The target was the DUF6843 domain-containing protein from Chryseobacterium.

Target sequence: MKKYIILFIVFLCLSCKTKNITEIVLIPKGFTGKVVVIFNQNYENMKILDKGERVYLIPEDGILLSKFRKEKANYKTHYFFVDSLGNKTPIESLREVKRTTVKIYNEEFGVMGNSDDKKSLRYFGFYVSSLDSLESFFKSDYENDYNKQIMKKTGYNF

Starting minibinder sequence: SLFYEEKKEEEFANPQDYILYLLEQVKKAQRVLREEYDKHREEREREMSELLKEIKRLVDRLEQ

Backbone model:
Amino acid sequence: MKKYIILFIVFLCLSCKTKNITEIVLIPKGFTGKVVVIFNQNYENMKILDKGERVYLIPEDGILLSKFRKEKANYKTHYFFVDSLGNKTPIESLREVKRTTVKIYNEEFGVMGNSDDKKSLRYFGFYVSSLDSLESFFKSDYENDYNKQIMKKTGYNF
Amino acid sequence: SLFYEEKKEEEFANPQDYILYLLEQVKKAQRVLREEYDKHREEREREMSELLKEIKRLVDRLEQ
């Protein structure tokens, strides 16, 4: 009796596995700049596909409010430009060596505000840029203006 | 510098992997710039710009 209970408990522990999350990020054709997806927001336009894929439709300002939580998972993210007709074009990987091609740089999970503040913003962010233009999006005047837009859109000052 | 691991180009199987490594160092440097409060900001910006110049030079070489 005891040995079967212990064996059953070990079997249940072996059934634990890391969650896999697939994300599809749709970026307006012609957009360049910083993009953030801000988690835990009261926002209604989230889409899950038949296979549980998360769809992020990035607005023209690059700031998406999402009610999704940041989860402990293996993430696989696919990026597309989408035109006004809904046509999707995959964005080239960083292995493609062209300075003028617009790609995805500096993907990160982060926090805006004090990490000890429960109101602080958890986000997934990246830059949509050519290599030639990338540094311009790191300048403090661009970052300060972008952060003001986030503060206005979320109502959180940081 | 803790976010400058000195790896040389010859340690990589191909130039694209070296470029990806340098881009990762740019990402680390940019994060530090966002978090650092003024003390060494100008030096960090200069370091990041030098990394980006090297990446551009390598990309130009590969496009030939």
């Amino acid at each position: 009796m005891k040995k079967y209970i212990i064996l059953f408990i070990v079997f249940l522990c072996l059934s634990c596995k890391t969650k896999n999350i697939t994300e599809i990020v749709l970026i307006p054709k012609g957009f360049t700049g910083k993009v953030v997806v801000i988690f835990n927001q009261n926002y209604e336009n989230m889409k899950i596909l038949d296979k549980g894929e998360r769809v992020y439709l990035i607005p023209e300002d690059g700031i998406l409010l999402s009610k999704f939580r940041k989860e402990k998972a293996n993430y696989k993210t696919h990026y597309f430009f989408v035109d006004s007709l809904g046509n999707k074009t995959p964005i080239e990987s960083l292995r493609e060596v062209k300075r003028t091609t617009v790609k995805i740089y500096n993907e990160e999970f982060g926090v805006m505000g004090n990490s000890d503040d429960k109101k602080s913003l958890r986000y997934f962010g990246f830059y949509v840029s050519s290599l030639d233009s990338l540094e311009s999006f790191f300048k403090s005047d661009y970052e300060n203006d972008y952060n003001k837009q986030i503060m206005k859109k979320t109502g959180y000052n940081f | 510098s803790l976010f400058y691991e000195e790896k040389k180009e010859e340690e990589f199987a191909n130039p694209q992997d070296y470029i990806l490594y340098l881009l990762e160092q740019v990402k680390k440097a940019q994060r530090v710039l966002r978090e650092e409060y003024d003390k060494h900001r100008e030096e960090r910006e200069r370091e990041m710009s030098e990394l980006l110049k090297e990446i551009k030079r390598l990309v130009d070489r590969l496009e030939q």

All structures and changes in binding described here were computed predictions, not measurements.

## Variant 1

Changing glutamine 16 to asparagine and lysine 56 to leucine appeared strongly detrimental to predicted binding. In the parent, binder Gln16 grazed target Arg95 and Val97, while Lys56 in helix 3 lay against target Leu131 and the like-charged Arg99. Leucine should have removed that repulsion, yet the variant could not be placed reliably on the target, leaving the decline unexplained.

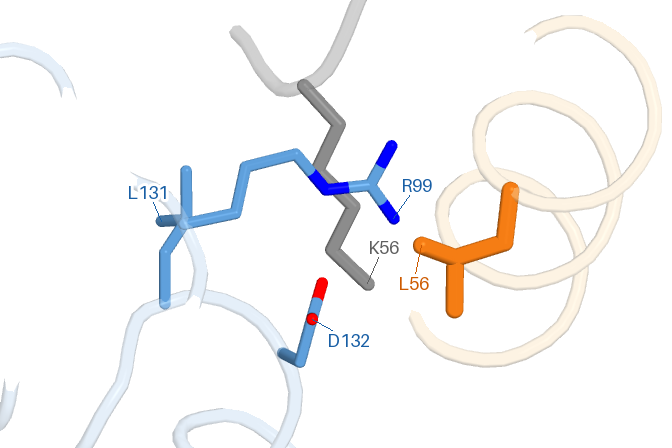
Lysine 56 to leucine, overlaid on the parent's pose, with the old side chain gray, the new one orange and target Arg99, Leu131 and Asp132 blue. Dashes in these pictures mark polar contacts in a single prediction; the discussion ignores those that don't recur across predictions.

## Variant 2

With tyrosine 37 changed to arginine and lysine 56 to tryptophan, predicted binding rose, and this variant became the parent. Trp56 kept the packing against target Arg99 and Leu131, extended it to Asp132 and hydrogen bonded to the Leu131 backbone. Binder Gln30 also gained a hydrogen bond to target Glu143, whereas position 37 in helix 2 made no consistent contact before or after. A broad, neutral ring probably suited the surface beside Arg99 better than a positive charge, although the substitutions were not tested separately.

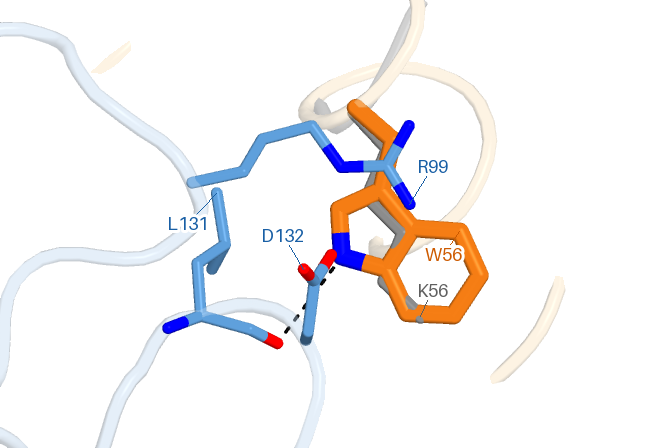
Lysine 56 to tryptophan, with target Arg99, Leu131 and Asp132.

## Variant 3

Judged against the parent, aspartate 17 to leucine conferred diminished predicted binding and was dropped. Asp17 in helix 1 had formed a salt bridge with target Arg95, while leucine found no lasting partner. Binder Leu20, Val26 and Gln30 also lost contacts with target Arg95, Phe138 and Glu143, respectively. Removing a negative charge near the basic target loop was the likely cost.

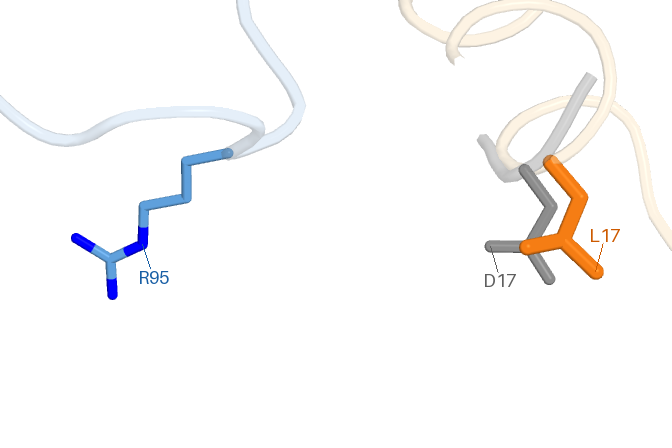
Aspartate 17 to leucine, with target Arg95.

## Variant 4

Arginine 34 to glutamate with valine 59 to isoleucine appeared highly detrimental to modelled binding, and no dependable complex emerged. Arg34 in helix 2 had paired with target Glu108, so an acid there may have been repelled. Binder Val59 had fitted against target Val97, Lys98 and Arg99, where a larger side chain may have crowded the loop. Neither substitution was kept.

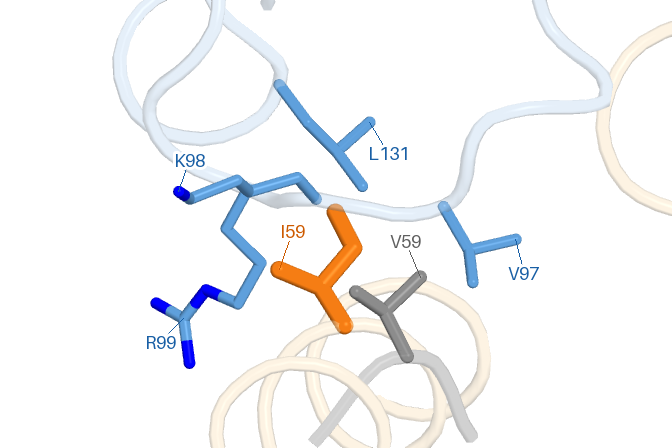
Valine 59 to isoleucine, overlaid on the parent's pose, with target Val97, Lys98, Arg99 and Leu131.

## Variant 5

With asparagine 14 changed to methionine and aspartate 17 to arginine, predicted binding fell far below the parent's. The binder's position on the target became uncertain. Its loop residue Asn14 had only brushed target Arg95, whereas Asp17 had formed a salt bridge with it. Setting one arginine opposite another was the more plausible cause, though methionine may have contributed.

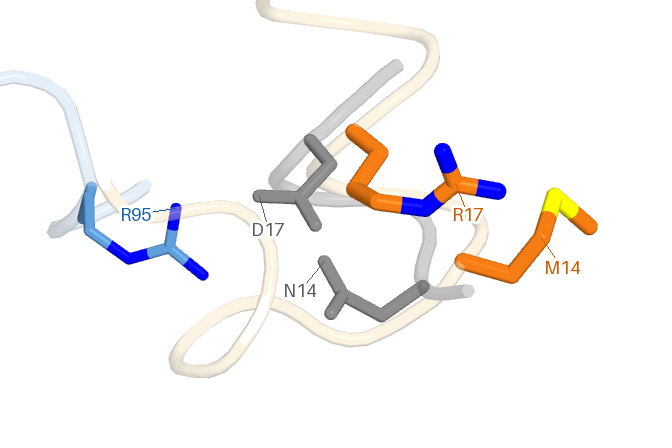
Asparagine 14 to methionine and aspartate 17 to arginine, overlaid on the parent's pose, with target Arg95.

## Variant 6

Relative to the parent, leucine 23 to alanine with tryptophan 56 to phenylalanine conferred much weaker predicted binding, without a well-defined complex. Leu23 in helix 1 had rested on target Tyr105, which alanine was probably too short to reach. At binder position 56, phenylalanine offered a smaller ring and no donor for the hydrogen bond to the target Leu131 backbone. Either loss could have mattered.

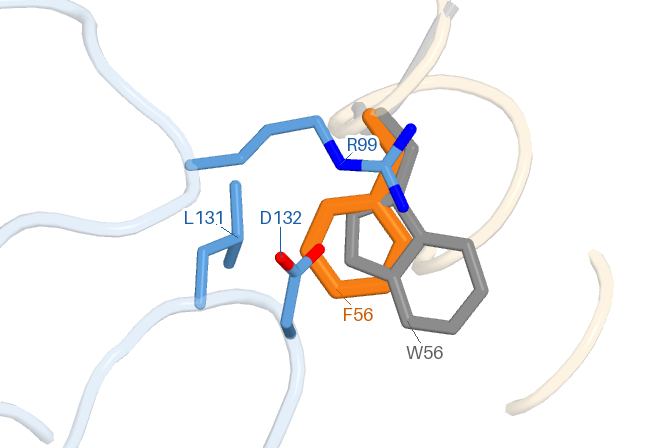
Tryptophan 56 to phenylalanine, overlaid on the parent's pose, with target Arg99, Leu131 and Asp132.

## Variant 7

Asparagine 14 to phenylalanine with glutamate 63 to isoleucine appeared detrimental to computed binding, so the parent was retained. Phe14 lost the marginal contact with target Arg95. Glu63, near the end of helix 3, had lain against target Lys98 and hydrogen bonded to the Arg99 backbone. The nonpolar isoleucine could not form that bond and only skimmed Val97 and Lys98. Contacts from binder Leu20 to target Arg95 and binder Gln30 to target Glu143 also disappeared.

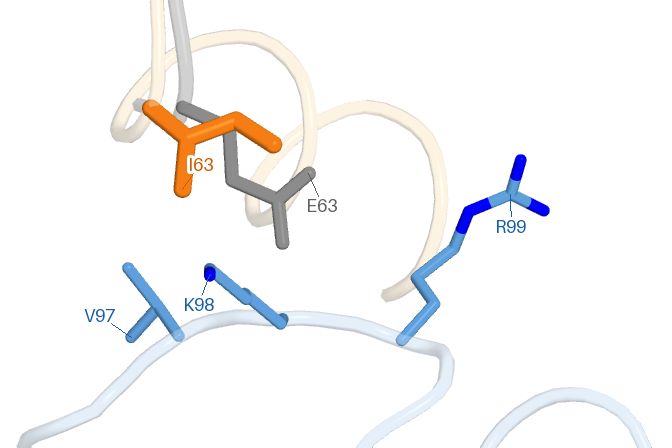
Glutamate 63 to isoleucine, with target Val97, Lys98 and Arg99.

## Variant 8

With tryptophan 56 changed to aspartate and glutamate 63 to phenylalanine, predicted binding dropped sharply from the parent's. No trustworthy arrangement of the chains was obtained. Although opposite in charge to target Arg99, aspartate probably could not replace the ring's packing against Leu131, and nearby Asp132 may have repelled it. Phenylalanine also removed the binder's negative charge beside target Lys98 and Arg99.

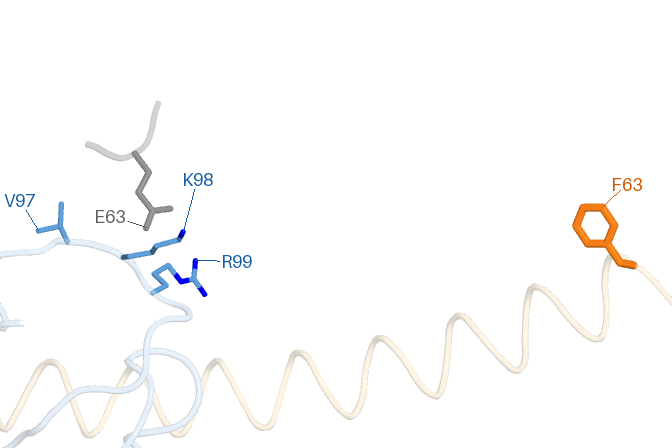
Glutamate 63 to phenylalanine, overlaid on the parent's pose, with target Val97, Lys98 and Arg99.

## Variant 9

Compared with the parent, leucine 52 to isoleucine with isoleucine 55 to asparagine conferred greatly diminished predicted binding and left the interface unresolved. In the parent's helix 3, Leu52 had met target Glu135 and Ile55 had covered target Leu131. Polar asparagine was probably a poor partner for that leucine, and isoleucine, which branches closer to the backbone, may have altered the fit at position 52.

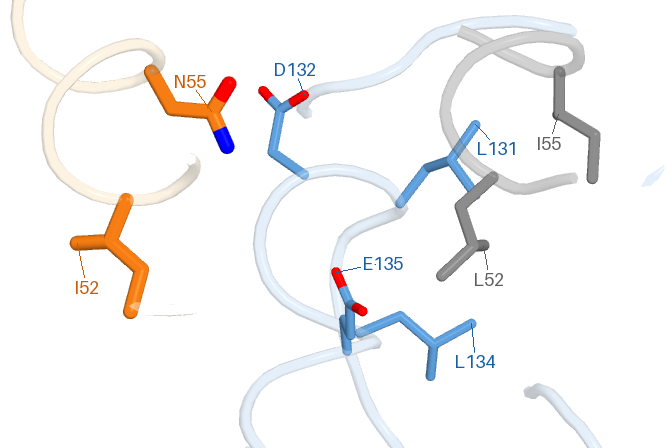
Leucine 52 to isoleucine and isoleucine 55 to asparagine, overlaid on the parent's pose, with target Leu131, Asp132, Leu134 and Glu135.

## Variant 10

Leucine 23 to proline with glutamine 30 to serine appeared severely detrimental to predicted binding, and the binder had no clear placement. Proline lacks a backbone amide hydrogen and may have distorted helix 1 where Leu23 had met target Tyr105. Serine was probably too short to preserve the hydrogen bonds from binder Gln30 to target Tyr127 and Glu143, or its packing against Phe138. The parent was kept.

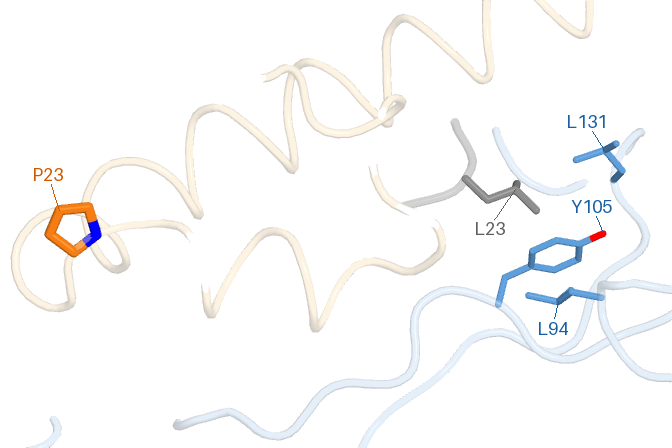
Leucine 23 to proline, overlaid on the parent's pose, with target Leu94, Tyr105 and Leu131.

## Variant 11

With leucine 33 changed to proline, predicted binding went up, and the substitution was carried forward. Neither residue made consistent target contact from this loop between helices 1 and 2. Binder Arg37 gained a salt bridge with target Glu143, while binder Gln30 lost its hydrogen bond to that residue. The bridge from binder Arg34 to target Glu108 and the packing of binder Leu62 against target Val97 were also lost. Proline may have stiffened the loop and repositioned helix 2, but the contacts alone did not explain the gain.

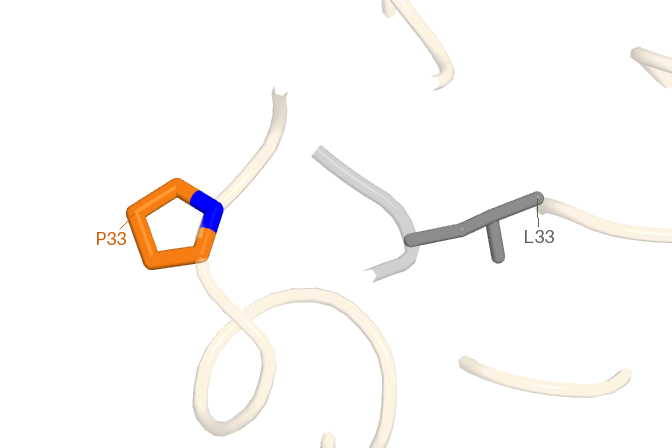
Leucine 33 to proline, with the earlier binder overlaid on the new pose and no target residue near enough to draw.

## Variant 12

Judged against the new parent, valine 59 to alanine with aspartate 60 to serine conferred weaker modelled binding. The packing of Val59 against target Val97, Lys98 and Arg99 gave way to glancing contacts, and Ser60 replaced a salt bridge to Arg99 with a hydrogen bond and packing. Binder Trp56 switched its hydrogen bond from the target Leu131 backbone to Asp132. New contacts from binder Leu52 to target Phe138 and binder Glu63 to target Arg99 apparently did not compensate for the lost bulk and charge.

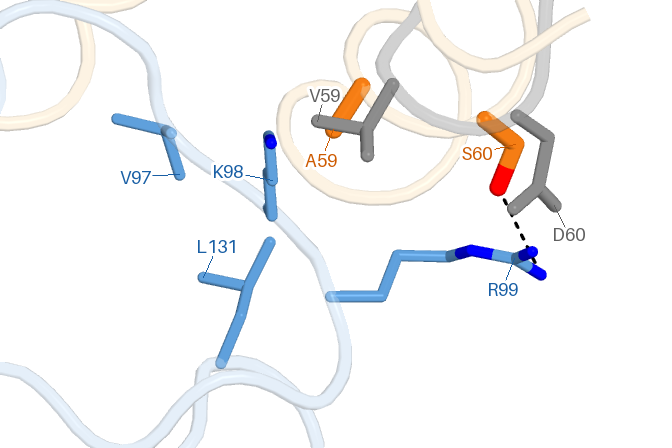
Valine 59 to alanine and aspartate 60 to serine, with target Val97, Lys98, Arg99 and Leu131.

## Variant 13

Glutamate 63 to glutamine appeared strongly detrimental to predicted binding and was discarded. In this parent, Glu63 only grazed target Val97, Lys98 and Arg99, whereas Gln63 hydrogen bonded to the Val97 backbone and lay against Lys98. The direct contacts therefore did not account for the decline. Because the two side chains are similar in size, lost electrostatic attraction to the basic loop was a reasonable inference.

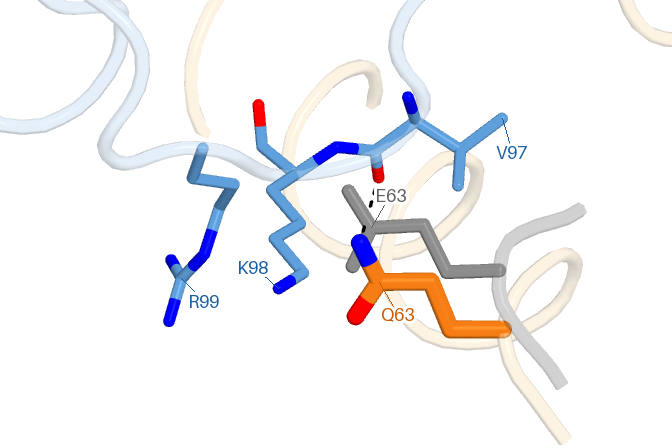
Glutamate 63 to glutamine, with target Val97, Lys98 and Arg99.

## Variant 14

With leucine 23 changed to valine and arginine 41 to asparagine, computed binding was far lower than the parent's, and no reliable interface was found. Valine is shorter than leucine and less suited to helices, which may have compromised packing against target Tyr105. Asparagine may likewise have fallen short of target Ser140, the hydrogen-bond partner of Arg41 in binder helix 3.

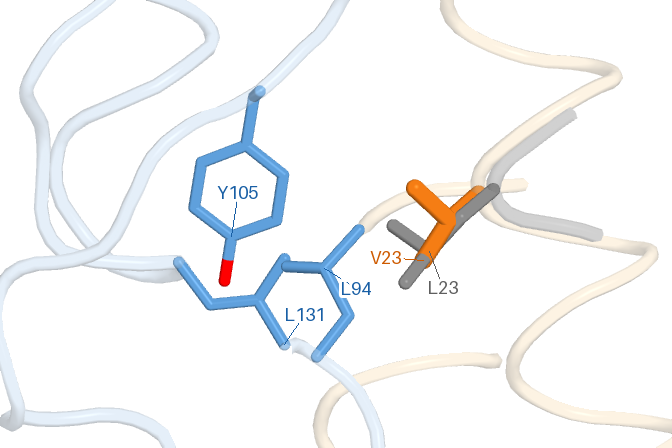
Leucine 23 to valine, overlaid on the parent's pose, with target Leu94, Tyr105 and Leu131.

## Variant 15

Against the parent, glutamate 45 to arginine with methionine 48 to glutamate conferred much poorer predicted binding, with an uncertain bound geometry. In binder helix 3, Glu45 had scarcely reached target Glu135, while Met48 had rested against target Phe138. Placing a charge against that aromatic ring was the likelier problem, although its effect was not isolated.

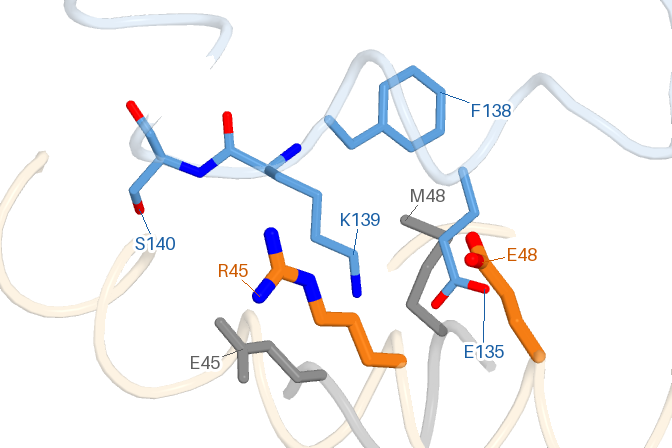
Glutamate 45 to arginine and methionine 48 to glutamate, overlaid on the parent's pose, with target Glu135, Phe138, Lys139 and Ser140.

## Variant 16

Aspartate 17 to alanine with arginine 37 to lysine appeared detrimental to predicted binding, and neither was retained. Lys37 preserved the salt bridge with target Glu143, and binder Glu63 gained packing against target Lys98, but Ala17 no longer engaged target Arg95. The missing negative charge was again the probable cause, as with leucine at this position.

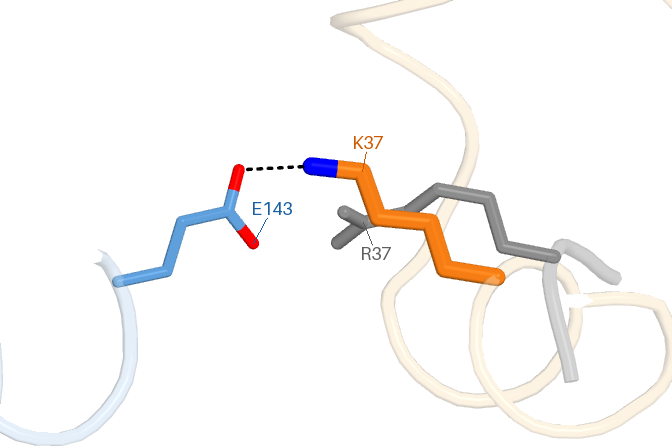
Arginine 37 to lysine, with target Glu143.

## Variant 17

With aspartate 17 changed to glutamate and arginine 46 to lysine, predicted binding rose above the parent's, and both substitutions were kept. Glu17 did not maintain the salt bridge with target Arg95, and position 46 in helix 3 had no persistent target contact with either side chain. The contacts thus left the gain unexplained. Taken with the earlier variants, the result suggested that negative charge at binder position 17 mattered more than a fixed salt bridge.

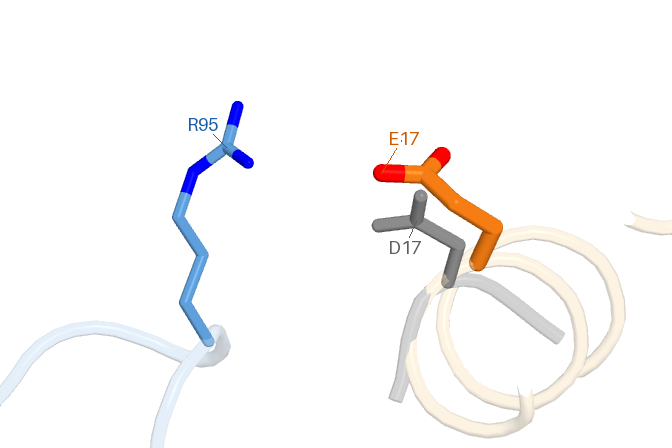
Aspartate 17 to glutamate, with target Arg95.

## Final design and target preferences

Variant 17 was the best design overall, with a confidently modelled interface and far better predicted binding than the start. It carried aspartate 17 to glutamate, leucine 33 to proline, tyrosine 37 to arginine, arginine 46 to lysine and lysine 56 to tryptophan.

Final sequence: SLFYEEKKEEEFANPQEYILYLLEQVKKAQRVPREERDKHREEREKEMSELLKEIWRLVDRLEQ

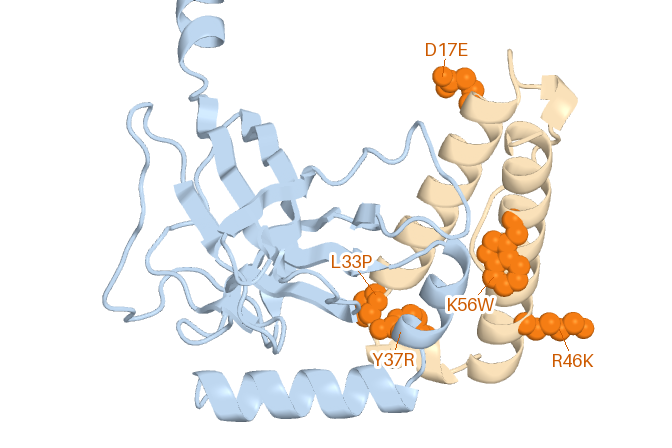
The final complex, with the target pale blue, the binder pale orange and side chains that differ from the start as orange spheres.

The predictions favored a largely nonpolar binding face, with binder Leu20 against target Leu94, Leu23 against Tyr105, Val26 and Met48 against Phe138, Leu52 against Glu135, Ile55 against Leu131, and Val59 against the loop from Val97 to Arg99. At binder position 56 they favored tryptophan, which combined broad packing with a hydrogen bond to the target Leu131 backbone.

Around that face, they favored complementary charges: acidic binder residues at 17, 60 and 63 toward target Arg95, Lys98 and Arg99, and binder arginines at 31, 34 and 37 toward target Glu108 and Glu143. Proline was favored in the binder loop at 33. The predictions argued against neutralizing or reversing those charges, shrinking the packing residues or making them polar, and placing proline within helix 1. Only positions 17, 33 and 63 were changed alone, so the other preferences rested on paired substitutions and modelled contacts.